Substitutions in an antibody Fv against a RelE/ParE family toxin

The target was a type II toxin-antitoxin system RelE/ParE family toxin from Eubacteriales.

Target sequence: MNVKYRPSAIFDIESTAGYMEHELGNENAARKFRTRILQGISLLKKQPMMGMLLKERFDEIETEIRFFIIDKQIVFYEVNAAIEQIEVIRVLDSRTDYLALLFSQD

Starting heavy and light chains, each numbered sequentially: VH: EVQLQQFGAELVKPGASVKISCKASGYTVTDSVYDWVKQSHGKSLEWIGDIGTFDGEIVYNQKFKGKATLTVDKSSSTAYMELRSLTSEDTAIYYCARFYLIIEYHWGQGTSVTVSS VL: DIVMTQSPSSLSVSAGEKVTMSCKSSQSLYFPYKLRNLFAWYQQKPGQPPKLLISGASSRYSGVPDRFTGSGSGTDFTLTISSVQAEDLAVYYCQNQDLFTVTFGAGTKLELK

In silico complex, binder last:
């Protein structure tokens, strides 16, 4: 399966890494974060169903979005089996209003 | 429903080690991070570190490097913390916790470790 | 390391009174990208683990009474209890929820007269 990123997901990753570099002054943590997030997402190529369905956690939400957690960040993605594609939607801090952010306009 | 189970008390001698457990129940453990917190009697909370079950990555508070060792057993849904070279300063309640709202926020009930001669 | 400084260390008030307590961080905890402070308030009653009250500086956790109000941003944060009840007797801790480190304040002890 191929992995595609929404622009918002790329922005999420780079904004978090940028915060680590510039606000916290920790370049090593930022580099490590990028590596771990991207390596974790790459596992979806072999295990597209490894994340939990969001609707199984929040039964009032009608969606096929899946999620899993790396480094306190929630990776939200969808599987489109018809075209063998995984789309990474957002990478959001678990301590934010992530449902509001996830379902908001870009 | 998710719960973090810790067991009551450990009485240990100076210089020994202790390994305390935190068992998660009520969910699949593939996407979790476990935090550990120390609280000495009548004092504030100190963060020890965390361990992620996805990749086994650990972040330690620098103060606890060399004192604490964090591990996780995915097959039993159990996180562990080992404290070594115990002194009276290690006498405290030790909590495991999860600070993540999406999976559920929880604290264990704590394990009391008493170091006495 | 981010230092969290709470004041006062203790408060003694009558039931029904308004209580305000402060927490100051040595660095800004505001994350502009997410429009959120990486900050929480906890309540700890004797013999119990801490209980989350407020996340994101101002968002009440599920089941927390609306008499508890979190406010502030950046480096200065306030917890307000609009009308103190007997069950509010506890120590209140602030926490930074930085991406890689977690630190707690020393606590504010709330007692009823």

All structures and effects described here were predicted computationally, and none was tested in an experiment.

The first variant was heavy D31N + light L99F. The starting design could not be placed reliably on the target, so the old contacts were unknown. Under this variant, the predicted interaction was favoured, and it became the current lead. Heavy N31 hydrogen-bonded to the backbone of target F67 and lay against F68 and I69, while light F99 packed against target T16, Y19 and M20. A neutral amide plausibly suited the strand, and an aromatic ring the largely nonpolar helix face.

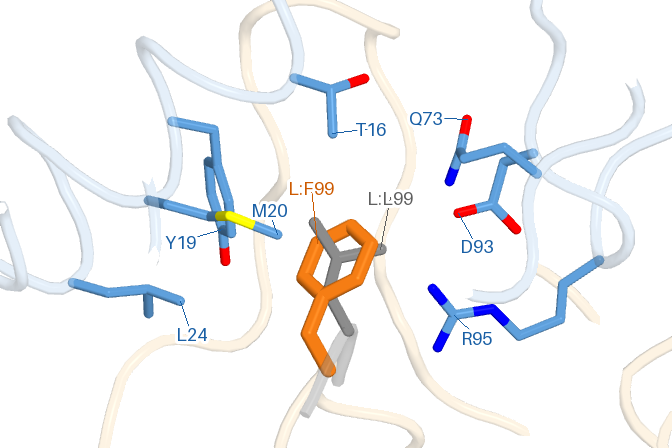
Light L99F is shown near target T16, Y19 and M20, with the old side chain gray, the new one orange and target residues blue. Each close-up shows one of several predicted models, with close polar atoms joined by dashes; some don't hold up in repeat predictions, and the text doesn't count them.

Heavy E104A replaced a CDR-H3 glutamate that touched target F58 and formed a salt bridge with R57. Relative to the current lead, predicted affinity was sharply lowered. No dependable binding pose remained, suggesting that the acidic side chain beside target R57 helped anchor the loop.

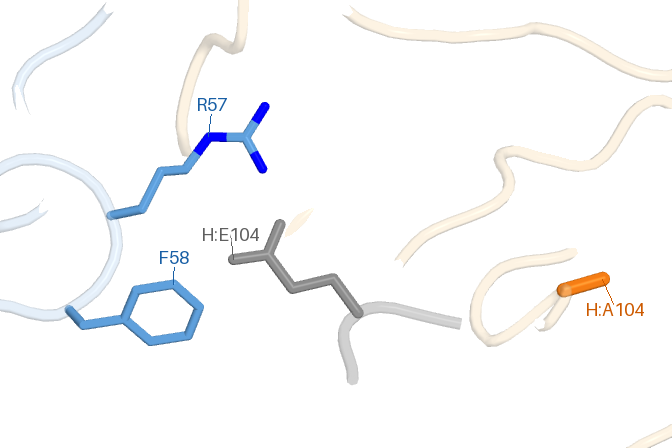
Heavy E104A is overlaid on the earlier pose beside target R57 and F58.

Heavy T28D + heavy F99Y changed residues that only grazed target M52 and R95, respectively. The pair made the modelled interaction far weaker. The variant could not be positioned with confidence, and the sparse original contacts did not explain why.

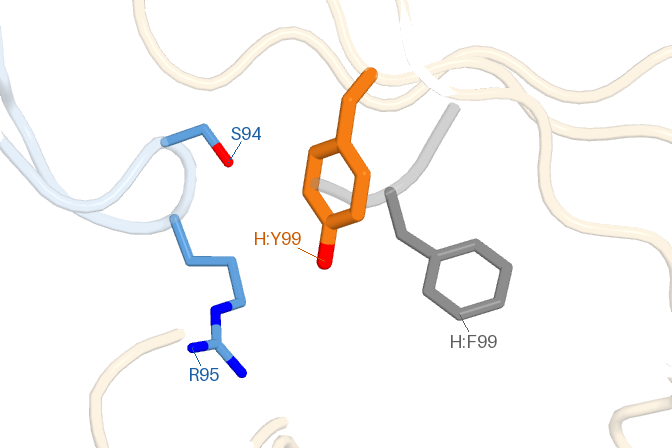
Heavy F99Y is overlaid on the earlier pose beside target S94 and R95.

Heavy I103D put a charge where isoleucine had rested against target F58, D97, Y98 and L99. The model expected binding to rise, and the substitution was kept. The aspartate only brushed target R57, but may have complemented its positive charge. Elsewhere, target K72 switched its salt bridge from heavy D50 to heavy D35, so the benefit could also have been indirect.

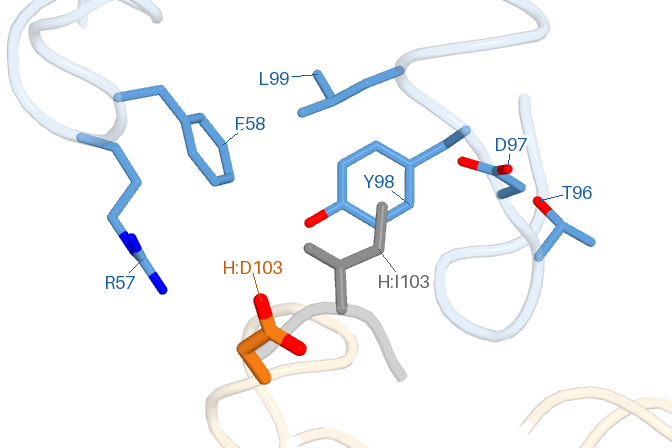
Heavy I103D is shown with target R57, F58, D97, Y98 and L99.

In heavy N31P + heavy V59F, the asparagine had hydrogen-bonded to the backbone of target I69, while the valine had scarcely reached target R36 and D71. The predicted outcome was a large loss of binding, with no reliable pose. Proline cannot donate a hydrogen bond and restricts loop shape, though the bulkier phenylalanine may also have contributed.

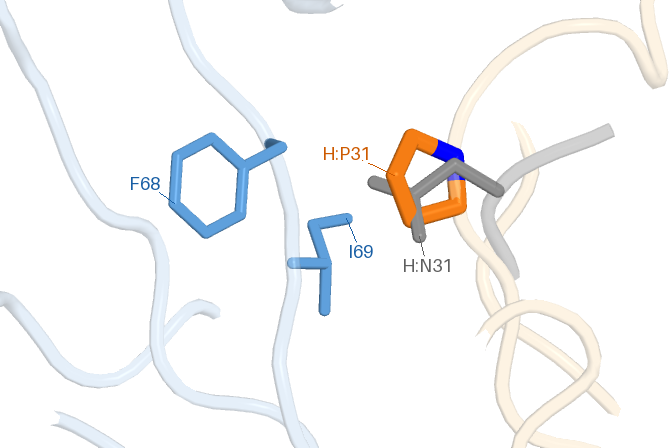
Heavy N31P is overlaid on the earlier pose beside target F68 and I69.

Heavy D55S + light K34Y replaced residues that formed salt bridges with target R36 and D12, respectively. This variant behaved in the model as a greatly improved binder and became the current lead. Light Y34 hydrogen-bonded to the backbone of target D93 and packed against D93, T96 and L101, whereas heavy S55 merely skimmed target L43 and I70. Exposed salt bridges often contribute little, so tyrosine packing may have outweighed them, although neither substitution was tried alone.

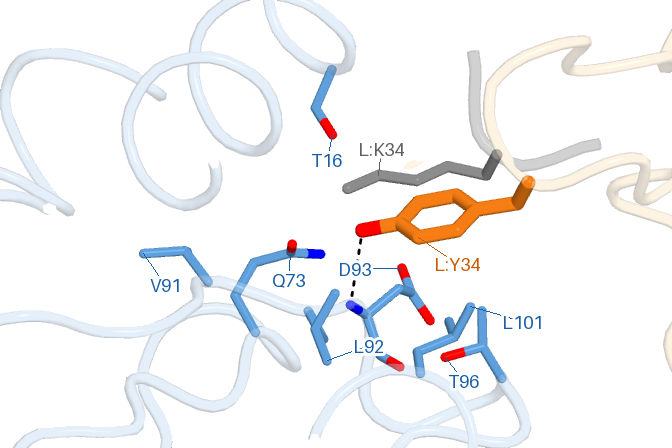
Light K34Y is shown with target L92, D93, T96 and L101.

Next came light R36Y + light L38Y + light Q97N. The arginine and glutamine had both contacted target R95, and the leucine had leaned on target Y19. Under this variant, the computed interaction was favoured, and all three were carried forward. Light Y36 and light N97 preserved hydrogen bonds with target R95, the former also reaching T96. Light Y38 spanned target Y19 and R95 and hydrogen-bonded to D93. The tyrosines probably suited this mixed surface by combining broad rings with polar tips.

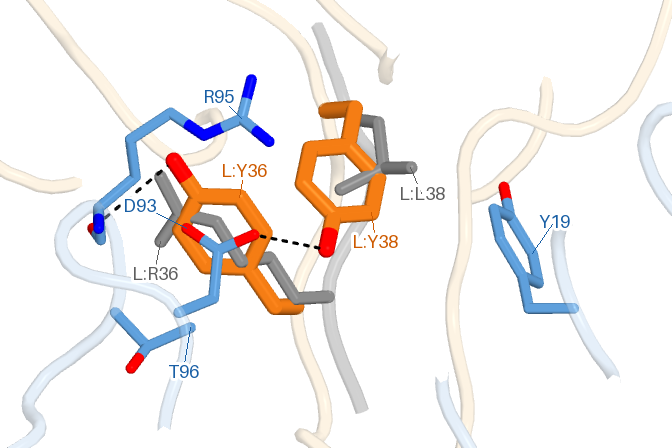
Light R36Y + light L38Y is shown with target Y19, D93, R95 and T96.

Heavy S32Y enlarged a CDR-H1 residue that had no persistent target contact. Predicted affinity was neither raised nor lowered, and the current lead stayed. The tyrosine found no steady partner either, which likely explained the indifference.

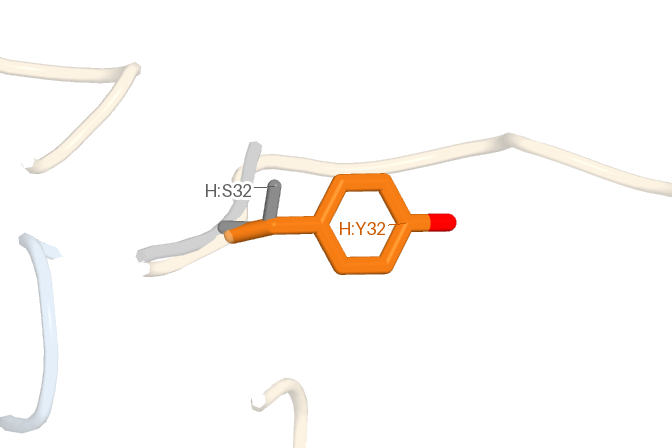
Heavy S32Y is shown with no target residue near enough to draw.

Heavy F54Y + heavy F99Y + light F31H altered three phenylalanines. Heavy F54 had touched target G40, F68 and I70; heavy F99, target K72, S94 and R95; and light F31, target S15, T16 and Y19. Together the substitutions made the predicted interaction much weaker. Heavy Y99 added hydrogen bonds to target S94 and R95, but heavy Y54 retained only target I70, and light H31 only target Y19. The new polar bonds apparently failed to repay the lost packing. Both variants containing heavy F99Y had fared very poorly, though neither isolated it.

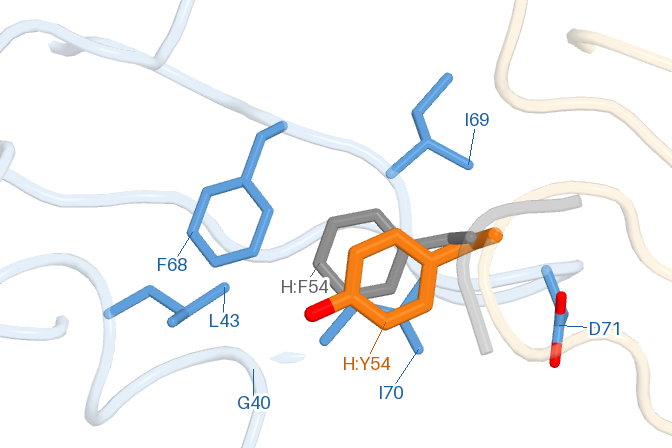
Heavy F54Y is shown with target G40, L43, F68 and I70.

Light F31V + light F99V shrank two rings that together covered target S15, T16, Y19 and M20. For this pair, the model expected binding to fall. Both valines still met target Y19, and light V99 kept target M20, but their packing no longer extended to S15 or T16. Valine was probably too short to cover this helix face.

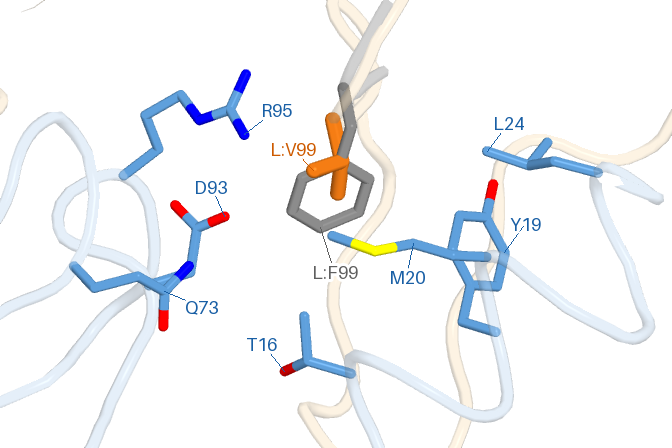
Light F99V is shown with target T16, Y19 and M20.

Heavy V29A trimmed a side chain in marginal contact with target M52. The computed outcome was no real change in binding, and it was not adopted. Alanine made no lasting contact, suggesting that the original one mattered little.

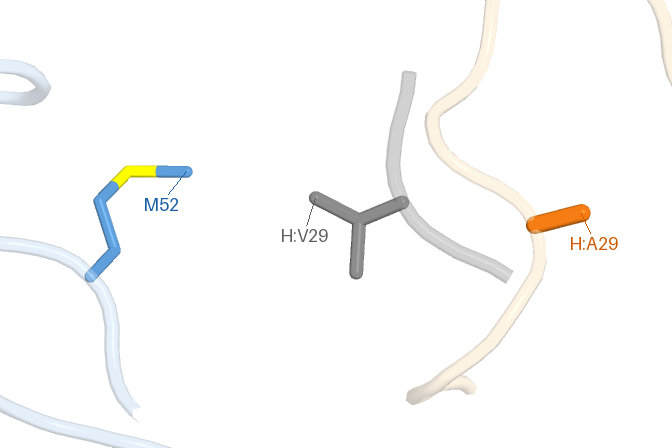
Heavy V29A is shown with target M52.

In heavy L101I + light L29K, the heavy leucine had nestled against target I69, I74 and Y98, while the light one had grazed target Y19. The variant was modelled as equivalent to the current lead, which was retained. Heavy I101 packed against target F58 and Y98, seemingly trading one hydrophobic fit for another, and light K29 remained peripheral.

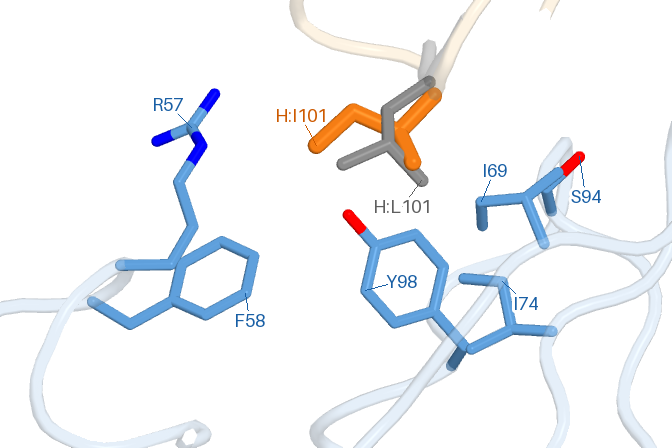
Heavy L101I is shown with target F58, I69, I74 and Y98.

Light Y33F removed the hydroxyl from a residue that hydrogen-bonded to target D12 and lay across F11, D12 and S15. The predicted interaction was essentially unaffected, so tyrosine stayed. Phenylalanine kept the packing without the hydrogen bonds, implying that those bonds added little.

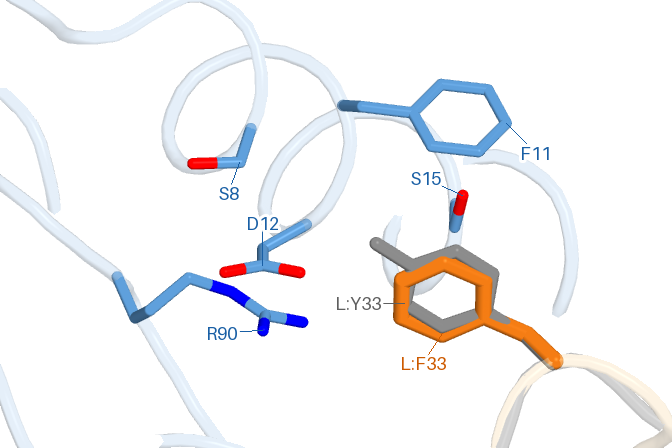
Light Y33F is shown with target F11, D12 and S15.

Heavy Y100S + heavy L101V + light Y34K involved two patches. The heavy residues had together covered target I69, I74 and Y98, and light Y34 had covered target L92, D93, T96 and L101. Relative to the current lead, expected affinity was lowered. The pose shifted, leaving heavy S100 with only faint contacts, although heavy V101 still packed against target F67, I74 and Y98. Light K34 regained its salt bridge with target D12 but sat near the positive R90. Lost aromatic packing and charge repulsion were both plausible causes.

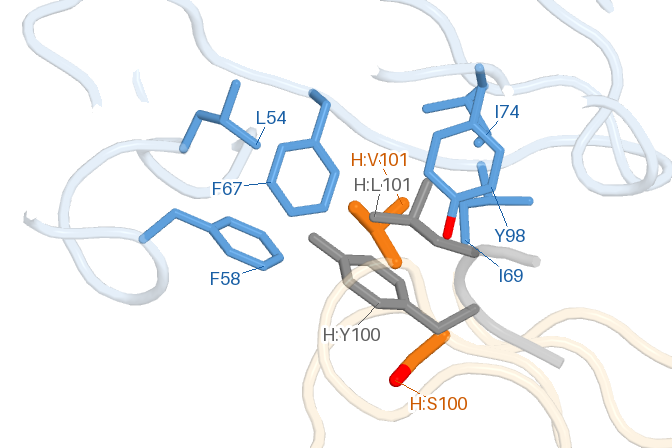
Heavy L101V + heavy Y100S is shown near target F67, I69, I74 and Y98, with the old binder laid onto the new pose.

In heavy F54Y + heavy S55K, the phenylalanine had rested on target G40, F68 and I70, while the serine had touched target R36 and hydrogen-bonded to D71. The pair made the modelled interaction weaker. Heavy Y54 bonded to the backbone of target G40 and met L43 and I70, but again lost F68. Heavy K55 bonded to target Q39 instead of D71. Either a displaced ring or a long cation near target R36 could have been responsible.

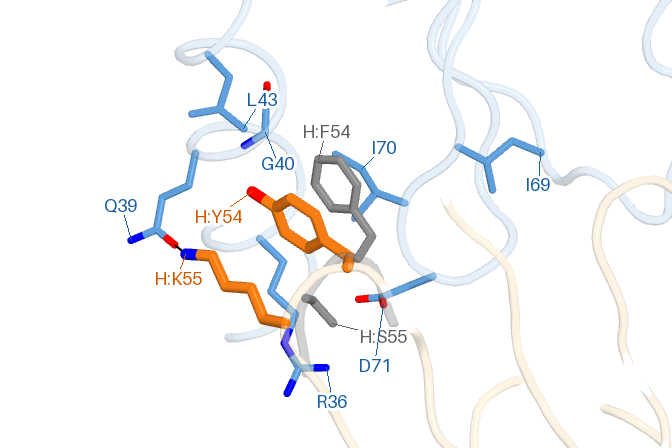
Heavy F54Y + heavy S55K is shown with target R36, Q39, G40, L43, I70 and D71.

The best design overall was the lead established by the seventh variant, predicted to bind far better than the start. It carried heavy D31N + D55S + I103D and light K34Y + R36Y + L38Y + Q97N + L99F.

Final sequences: VH: EVQLQQFGAELVKPGASVKISCKASGYTVTNSVYDWVKQSHGKSLEWIGDIGTFSGEIVYNQKFKGKATLTVDKSSSTAYMELRSLTSEDTAIYYCARFYLIDEYHWGQGTSVTVSS VL: DIVMTQSPSSLSVSAGEKVTMSCKSSQSLYFPYYLYNYFAWYQQKPGQPPKLLISGASSRYSGVPDRFTGSGSGTDFTLTISSVQAEDLAVYYCQNNDFFTVTFGAGTKLELK

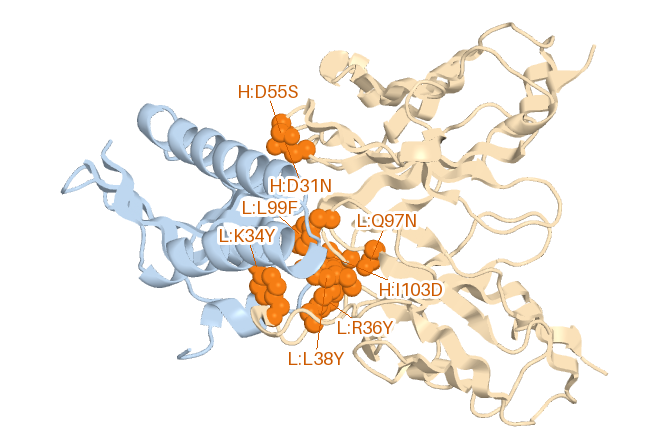
The whole final complex is shown with the target pale blue, the binder pale orange and side chains that differ from the start as orange spheres.

Against this target, the predictions favoured broad aromatic coverage by the light chain, although much of the evidence came from combined substitutions. Light F31, Y33 and F99 covered the target helix from F11 to M20, with phenylalanine serving equally at light 33. Tyrosines at light 34, 36 and 38 supplied packing and hydrogen bonds around target D93, R95 and T96.

On the heavy chain, the predictions favoured acidic residues at 103 and 104, both supported by single substitutions and both salt-bridged to target R57 in the final design. They also favoured phenylalanine at heavy 54 and 99, asparagine at heavy 31, a small polar residue at heavy 55, and a ring followed by leucine or isoleucine at heavy 100 and 101. Changes at the peripheral heavy 29, heavy 32 and light 29 offered nothing evident. The changes to avoid were those that accompanied predicted losses: removing the heavy 104 acid, placing proline at heavy 31, putting lysine at heavy 55 or light 34, shrinking interface rings, and making the packed phenylalanines more polar.